A helical surface that mixes leucines and methionines with glutamines and charged residues poses an awkward problem: a binder has to cover the greasy side chains without stranding polar groups away from water. That was the task with nucleoid-associated protein ENX92_05765 from Armatimonadota. All structures and outcomes here were computed rather than measured, so read every binding effect as a prediction.

Target sequence: MSPGFGGRNPFGALGDLNRLVRQAQKMQEDLQAAQEELEQARITASSGGGAVVATVTGKGRLLDLSIRPEVVDSNDVEMLQDLIVTAVREAQTQAEQHAKKRMEEIAGASGMPPGLF

Starting binder: SKKEEIKELNKKVKKLINKLKRYAEILKELIEMIENEEDAEEAKELAEIVLEKVPPTKHEIAKLQHEVMKLILSPD

In silico complex, binder last:
Amino acid sequence: MSPGFGGRNPFGALGDLNRLVRQAQKMQEDLQAAQEELEQARITASSGGGAVVATVTGKGRLLDLSIRPEVVDSNDVEMLQDLIVTAVREAQTQAEQHAKKRMEEIAGASGMPPGLF
Amino acid sequence: SKKEEIKELNKKVKKLINKLKRYAEILKELIEMIENEEDAEEAKELAEIVLEKVPPTKHEIAKLQHEVMKLILSPD
């Protein structure tokens, strides 16, 4: 059923169009999954054996900080500062690693090798 | 922001899906007209116009897929 179309097959072209629709729908699913990851991820890390606990978003924005009273010493503020920076920095590093891993999983489900684009 | 870029790309993908579905529906109707010999010569001419859209649309999708993966994998 391809008469006079310059060698093109309209049934094949219809099949190509339907395949392209499915491919575009998969892109939409990938964007939705990425959006959900950005909105829902919460990462925690601690320092001082749990004395300071930091919670950040998947983007690394600080959401919460918990400090045990036992490490609050007005005569050693530098230690408290170090514990806080350590917990926050670690949480931010983990958030970055988590986001990268999750996005690579999304890209892998689409058949695209990570890091090539 | 990455969240805003995702929303913008989703709009582009949605528009592309609607365009592709329209081309497929039109082509399907034209094939039926040809098979039923209902204005078949005009239907063949219009079908050739739709067929000309497939190669550039495949290119557009490949380019958009690249943009989507680049955005998803980008740091930020």
């Amino acid at each position: 059923m391809s008469p006079g179309f310059g060698g093109r097959n309209p049934f094949g072209a219809l099949g190509d169009l339907n395949r392209l629709v499915r491919q575009a729908q998969k892109m939409q699913e990938d964007l939705q999954a990425a959006q959900e990851e950005l909105e829902q991820a919460r990462i925690t890390a601690s320092s001082g054996g749990g004395a300071v606990v930091a919670t950040v978003t998947g983007k690394g924005r600080l959401l919460d900080l918990s400090i045990r009273p036992e490490v609050v010493d007005s005569n050693d503020v530098e230690m408290l500062q170090d514990l806080i920076v350590t917990a926050v920095r670690e949480a931010q590093t983990q958030a970055e690693q988590h986001a990268k891993k999750r996005m690579e999983e999304i890209a892998g489900a689409s058949g695209m090798p990570p890091g090539l684009f | 922001s990455k969240k805003e870029e995702i929303k913008e790309l989703n709009k582009k993908v949605k528009k592309l899906i609607n365009k592709l579905k329209r081309y497929a529906e039109i082509l399907k109707e034209l094939i039926e007209m040809i098979e039923n010999e209902e204005d078949a010569e005009e239907a063949k001419e219009l079908a050739e116009i739709v067929l000309e859209k497939v190669p550039p649309t495949k290119h557009e999708i490949a380019k958009l897929q690249h943009e989507v993966m680049k955005l998803i994998l980008s740091p930020d």

The binder had two helices. Each variant was built on and compared with the reference, meaning the best design so far, initially the starting binder. Substitutions always refer to the binder.

## Variant 1: K2A

K2A, at the start of helix 1, was predicted to weaken binding sharply. The lysine had rested against target L38, and with alanine the model found no reliable placement for the binder. One peripheral contact hardly explained so large an effect.

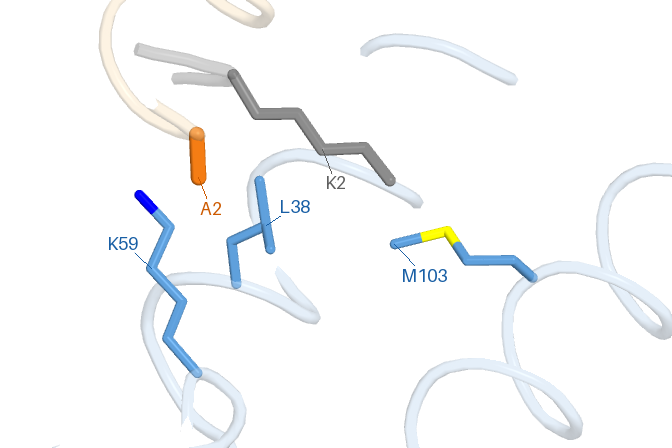
K2A laid onto the earlier pose near target L38, K59 and M103, with the old side chain gray, the new one orange and target residues blue. These views use one predicted model apiece and draw its polar contacts as dashes; the text goes by what most predictions agree on, which may be fewer bonds.

## Variant 2: M69Q

With M69Q in helix 2, predicted binding was much weaker. Methionine had touched target D30, A107 and M112, whereas the variant had no dependable pose. Glutamine is similar in length, so the likely problem was a polar amide on a mostly nonpolar patch.

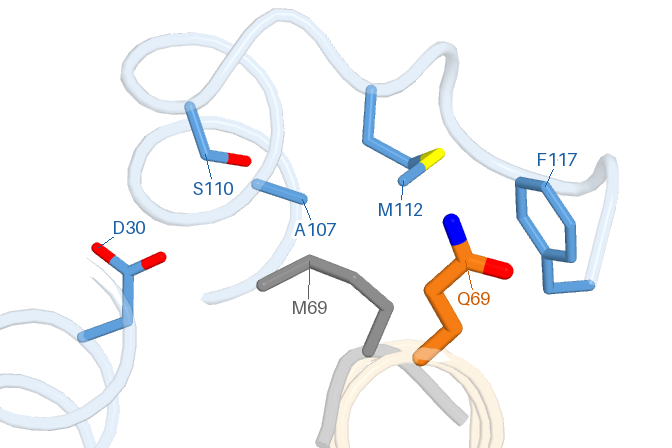
M69Q laid onto the earlier pose near target D30, A107 and M112.

## Variant 3: L51D, I61F, H66M, I72Y

Combining L51D, I61F, H66M and I72Y in helix 2 gave a poorer predicted binder. The pose shifted. D51 turned a packing contact with target R8 into a salt bridge, F61 moved from target L20 and Q23 to A24, and M66 reached target L116, where histidine had lacked a steady partner. Y72 kept target M103, traded D30 and I106 for L31 and Q35, and made a backbone hydrogen bond with K59.

Meanwhile, the start of helix 1 lost contacts, including binder K3's salt bridge with target E39. Plausible new interactions did not add up to a gain, and no single substitution could be blamed.

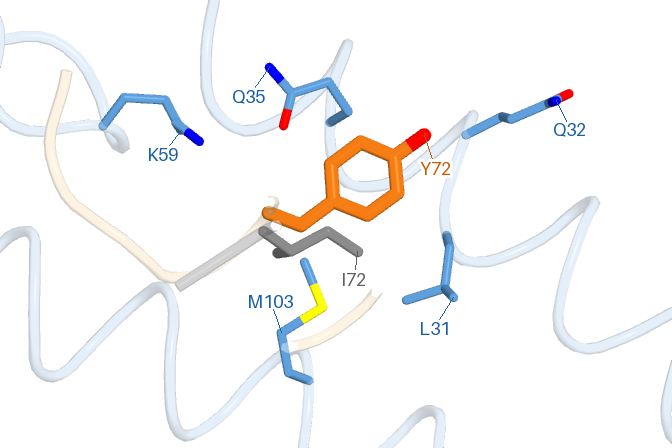
I72Y near target L31, Q35, K59 and M103, with the old binder laid onto the new pose.

## Variant 4: V54F

V54F underperformed badly in silico. This helix 2 valine had sat against target L17, and the phenylalanine version could not be placed with confidence. Both are hydrophobic, which suggested that the ring was too bulky.

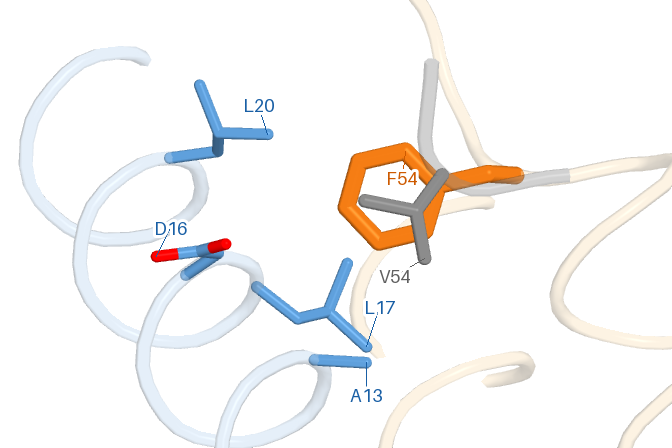
V54F near target A13, D16, L17 and L20.

## Variant 5: E35Q, V54T, K58R, L73H

Together, E35Q, V54T, K58R and L73H were predicted to diminish binding greatly. E35 in helix 1 had touched target M1 and F11. In helix 2, V54 had met target L17, K58 target L20, and L73 target M103, E104 and A107. No convincing complex emerged. Making two hydrophobic contacts more polar may have hurt, but the effects were inseparable.

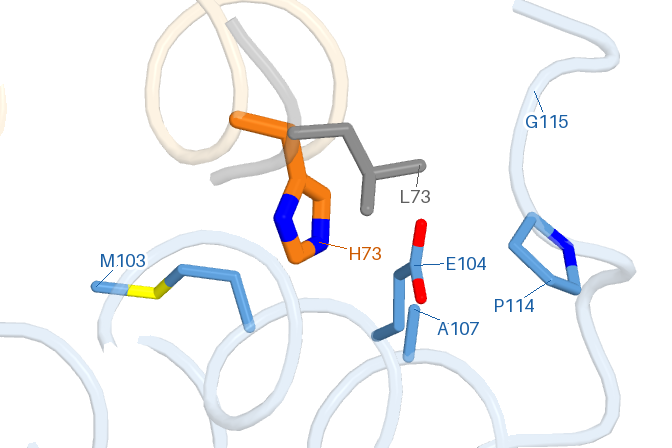
L73H laid onto the earlier pose near target M103, E104 and A107.

## Variant 6: K28F, I34W, L51H, L73I

The variant carrying K28F, I34W, L51H and L73I was a far poorer predicted binder. K28 and I34 in helix 1 had contacted target L14 and F5, respectively, while helix 2 had placed L51 by target R8 and L73 by the M103 patch. The new aromatic rings may have crowded the interface, though the uncertain pose left this unresolved.

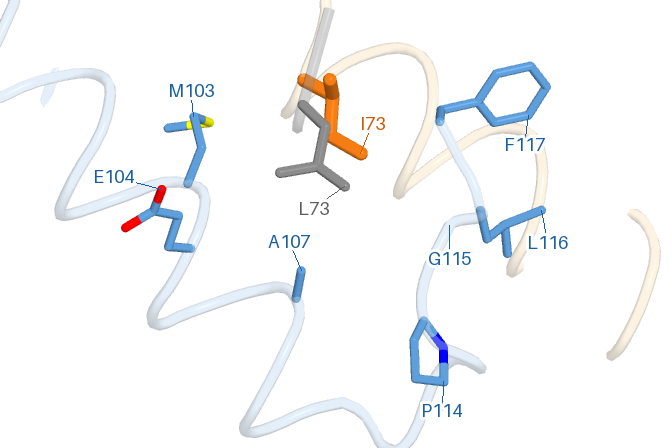
L73I near target M103, E104 and A107.

## Variant 7: L20Q

Predicted binding was far weaker with L20Q. The binder's leucine, midway along helix 1, had nestled against the target's own L20 and V21. Those side chains offer an amide no hydrogen bonds, which probably explained why the variant found no settled position.

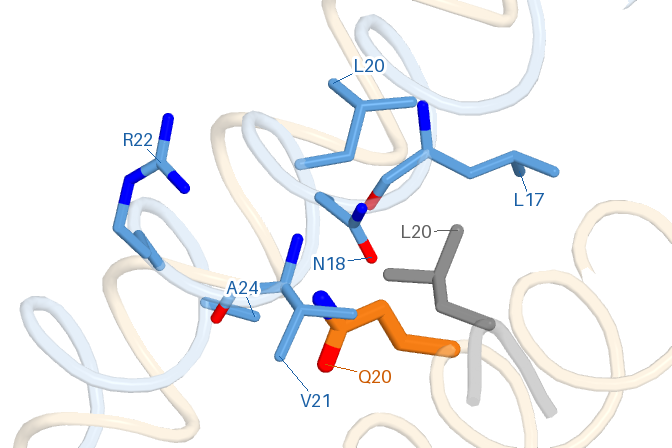
L20Q laid onto the earlier pose near target L17, L20 and V21.

## Variant 8: V13I, L20F, L51D, L73R

V13I, L20F, L51D and L73R jointly underperformed by a wide margin in silico. In helix 1, V13 had fitted against target A24, M27 and Q28, and L20 against target L20 and V21. Both grew larger, while the helix 2 leucines facing target R8 and M103 became charged. Either bulk or charge could have cost the variant its defined pose.

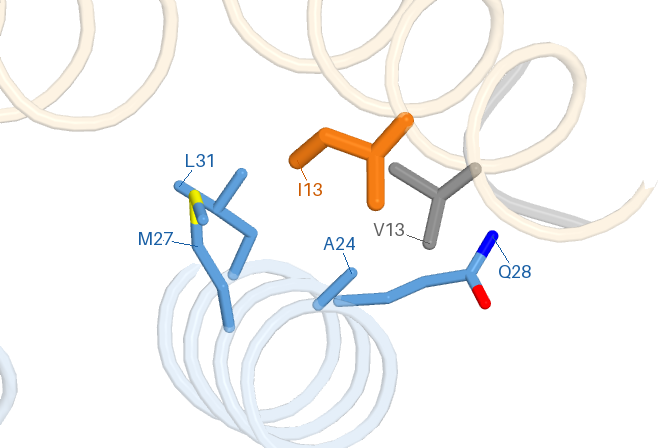
V13I near target A24, M27, Q28 and L31.

## Variant 9: I17P, E35A, E52P, Q65Y

The set I17P, E35A, E52P and Q65Y was predicted to weaken binding severely. I17 had lain against target A24 and Q25, E35 had met target M1 and F11, and E52 had only grazed target R8. Q65 had hydrogen bonded to target Q23 and touched M27. The model gave no trustworthy arrangement. Proline lacks the backbone NH that a helix relies on, so one in each helix was a likely, though unisolated, cause.

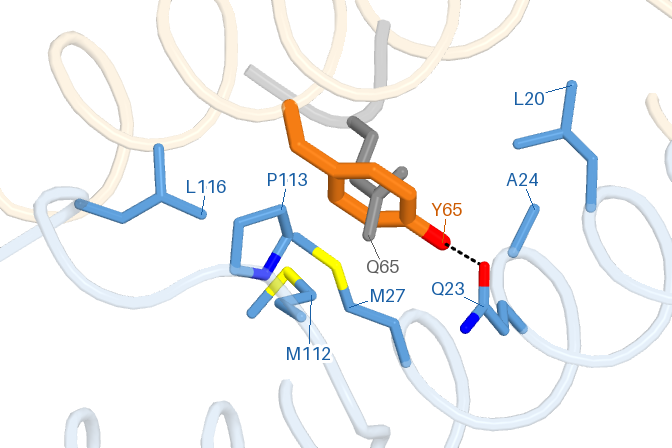
Q65Y near target Q23, A24 and M27.

## Variant 10: V68S

V68S, late in helix 2, made a much poorer predicted binder. Valine had covered target M27 and L31, and with serine the binding mode became uncertain. A small hydroxyl-bearing side chain presumably covered this greasy spot too poorly.

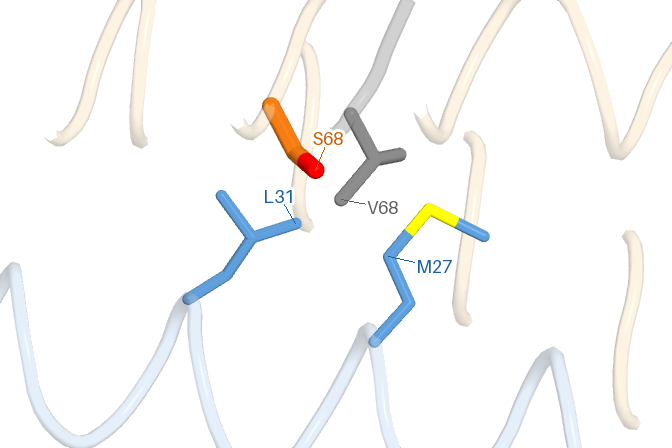
V68S near target M27 and L31.

## Variant 11: V68I

V68I was predicted to strengthen binding greatly and became the reference. Where valine had touched target M27 and L31, isoleucine concentrated on L31, and the pose shifted. Binder N10, L20 and I31 gained contacts with target Q32, L17 and L14, respectively. Binder K2 left target L38, I6 left target L31, and K3 lost its salt bridge with target E39.

One extra methylene apparently favored a better seating of the whole binder. Together with the serine result, this suggested that position 68 needed enough nonpolar bulk. The contacts described from here on start from this new pose.

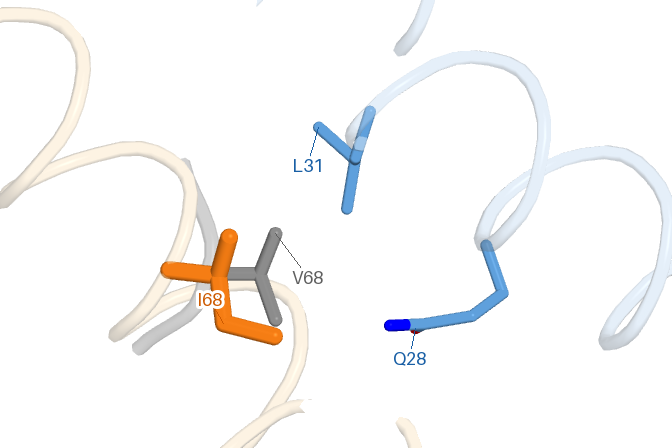
V68I near target Q28 and L31, with the old binder laid onto the new pose.

## Variant 12: I6E, I17T, K21D, E35L

With I6E, I17T, K21D and E35L in helix 1, predicted binding was much weaker. I6 had touched target Q35, I17 target A24 and Q25, and K21 target V21, while E35 had merely brushed target F11. No clear pose remained. Replacing hydrocarbon with polar or acidic groups at the first three sites was a plausible, unproven cause.

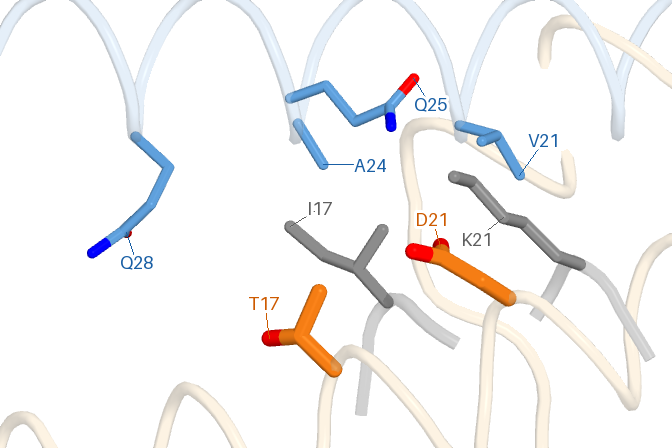
I17T and K21D laid onto the earlier pose near target V21, A24 and Q25.

## Variant 13: K58D

K58D in helix 2 was predicted to diminish binding steeply. Lysine had leaned on target L20, and the aspartate version lacked a credible pose. Aspartate holds its negative charge close to the backbone and forms helices poorly, either of which could have mattered beside a leucine.

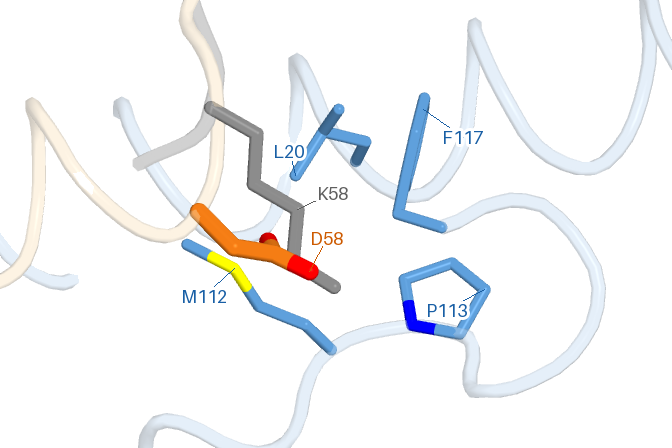
K58D laid onto the earlier pose near target L20, M112 and F117.

## Variant 14: K44M

K44M left predicted binding about the same and was not kept. This early helix 2 position swapped target F5 for P10. Binder I34 gained target F11, binder N10's hydrogen bond with target Q28 became a backbone one, and binder Q65 lost its bond to Q28. The gains and losses seemed to cancel.

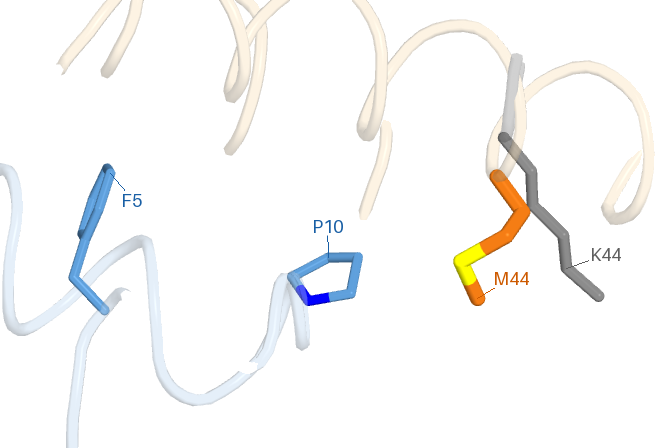
K44M near target F5 and P10.

## Variant 15: I17K, K21I, K44A, I72R

I17K, K21I, K44A and I72R together gave a far poorer predicted binder. I17 had faced target A24 and Q25, K21 target V21, and K44 target F5. I72 had lain among target L31, Q35 and M103, with a backbone hydrogen bond to K59. The model could not settle on a complex. Charging two interfacial isoleucines was the obvious suspect, although neither substitution was tested alone.

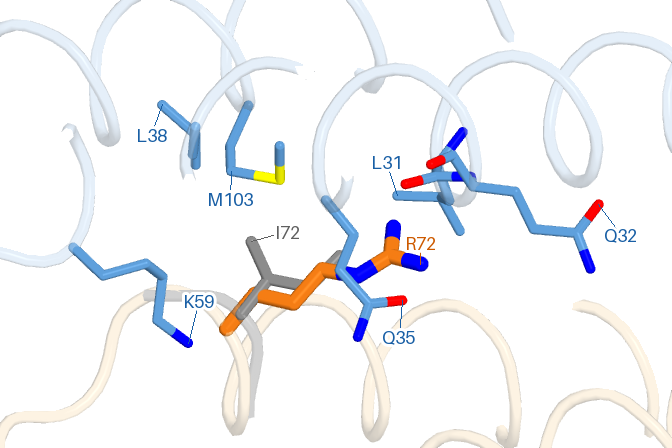
I72R laid onto the earlier pose near target L31, Q35, K59 and M103.

## Variant 16: L73A

L73A performed on a par with the reference in silico and was not adopted. Leucine at the end of helix 2 had contacted target A99, K100 and M103, whereas alanine only skimmed K59, A99 and M103. Binder N10 also lost target Q32. These contacts apparently contributed little in this pose.

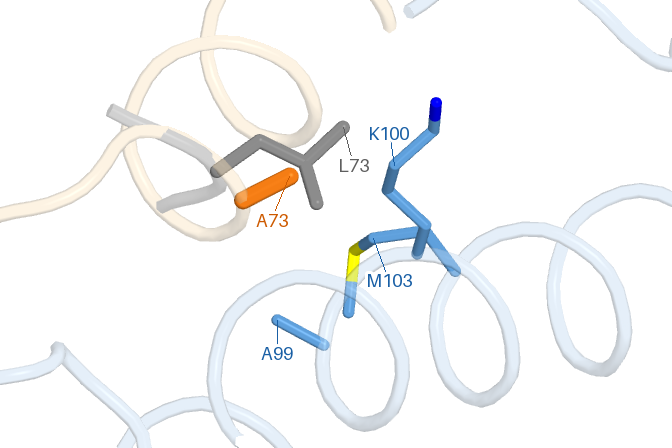
L73A near target A99, K100 and M103.

## Variant 17: L51S

Predicted binding was essentially unchanged by L51S, so the reference stayed. The helix 2 leucine had rested on target A13, which serine scarcely reached. Covering that small side chain seemed to be worth little.

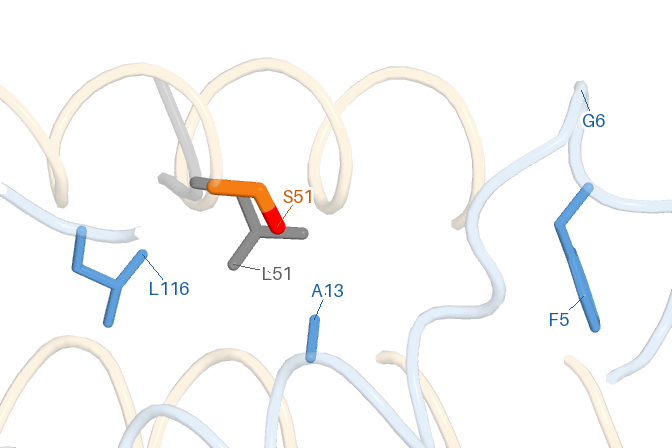
L51S near target F5, G6 and A13.

## Variant 18: K44M, H66F, I72L, S74I

K44M, H66F, I72L and S74I together were predicted to boost binding, and this variant became the reference. M44 again moved from target F5 to P10. F66 met target M112 and L116, where histidine had made no lasting contact. L72 kept target Q35 and M103 but gave up L31 and the backbone bond to K59. In the terminal loop, I74 retained serine's backbone hydrogen bond with target K59. Binder I6 lost target Q35.

Phenylalanine against two hydrophobic side chains was an appealing explanation, and K44M alone had been neutral. Still, the credit belonged to the set.

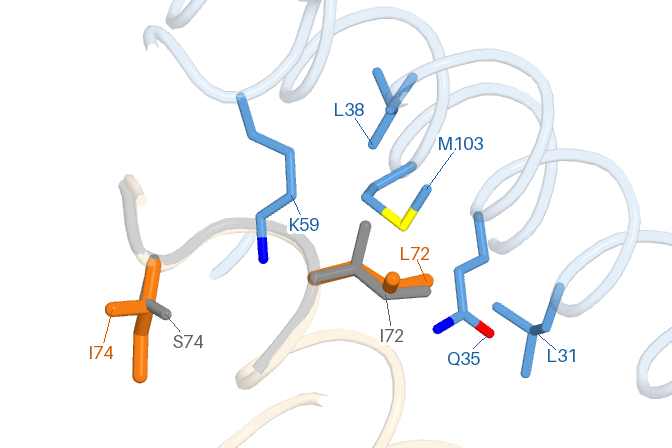
I72L and S74I near target L31, Q35, K59 and M103.

## Variant 19: K58A

K58A made no appreciable difference to predicted binding and was not carried forward. Alanine still touched target L20, so lysine's length and charge appeared dispensable. The earlier K58D result therefore probably reflected adding aspartate more than losing lysine.

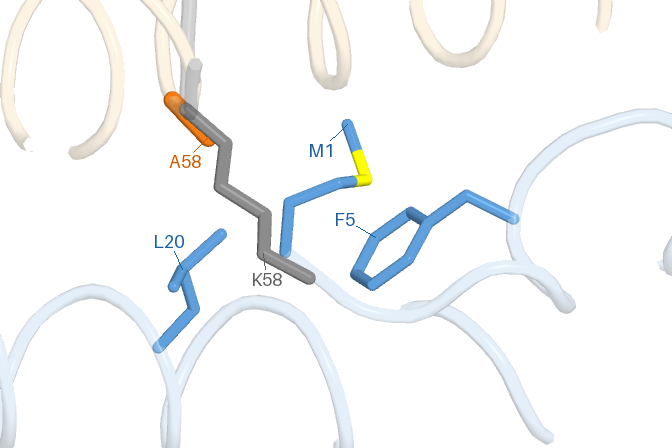
K58A near target M1, F5 and L20.

## The resulting design

The best design was variant 18, carrying K44M, H66F, V68I, I72L and S74I. It was a far better predicted binder than the start, with a confidently modeled interface.

Final binder: SKKEEIKELNKKVKKLINKLKRYAEILKELIEMIENEEDAEEAMELAEIVLEKVPPTKHEIAKLQFEIMKLLLIPD

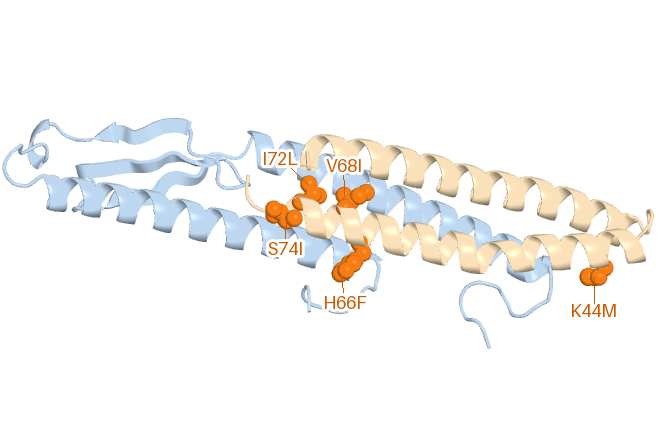
The final complex, with the target pale blue, the binder pale orange and the side chains that differ from the start as orange spheres.

## What this target wants

The predictions favored a long hydrophobic face with closely matched side chains. The clearest preference was isoleucine at binder position 68, against target L31. Single substitutions in the starting pose also supported leucine at 20, compact valine at 54 and methionine at 69. In the final model, binder L20 and V54 both met target L17, and M69 lay among target M27, L31, M103 and A107.

Binder I17 covered target A24 and Q25, while L27 and I31 covered the target stretch from P10 to L14, although none was tested alone. F66 against target M112 and L116, and L72 against target M103, were favored only as part of a group. Modeled polar contacts came from binder N10 and Q65 to target Q28, and from the binder's tail to target K59.

In the later pose, positions 44, 51, 58 and 73 tolerated methionine, serine, alanine and alanine, respectively. The predictions argued against polar side chains at 20, 68 and 69, an aromatic ring at 54 and aspartate at 58, as well as the poorly explained K2A in the starting design. With less certainty, they also disfavored prolines within the helices and charges at 17 and 72.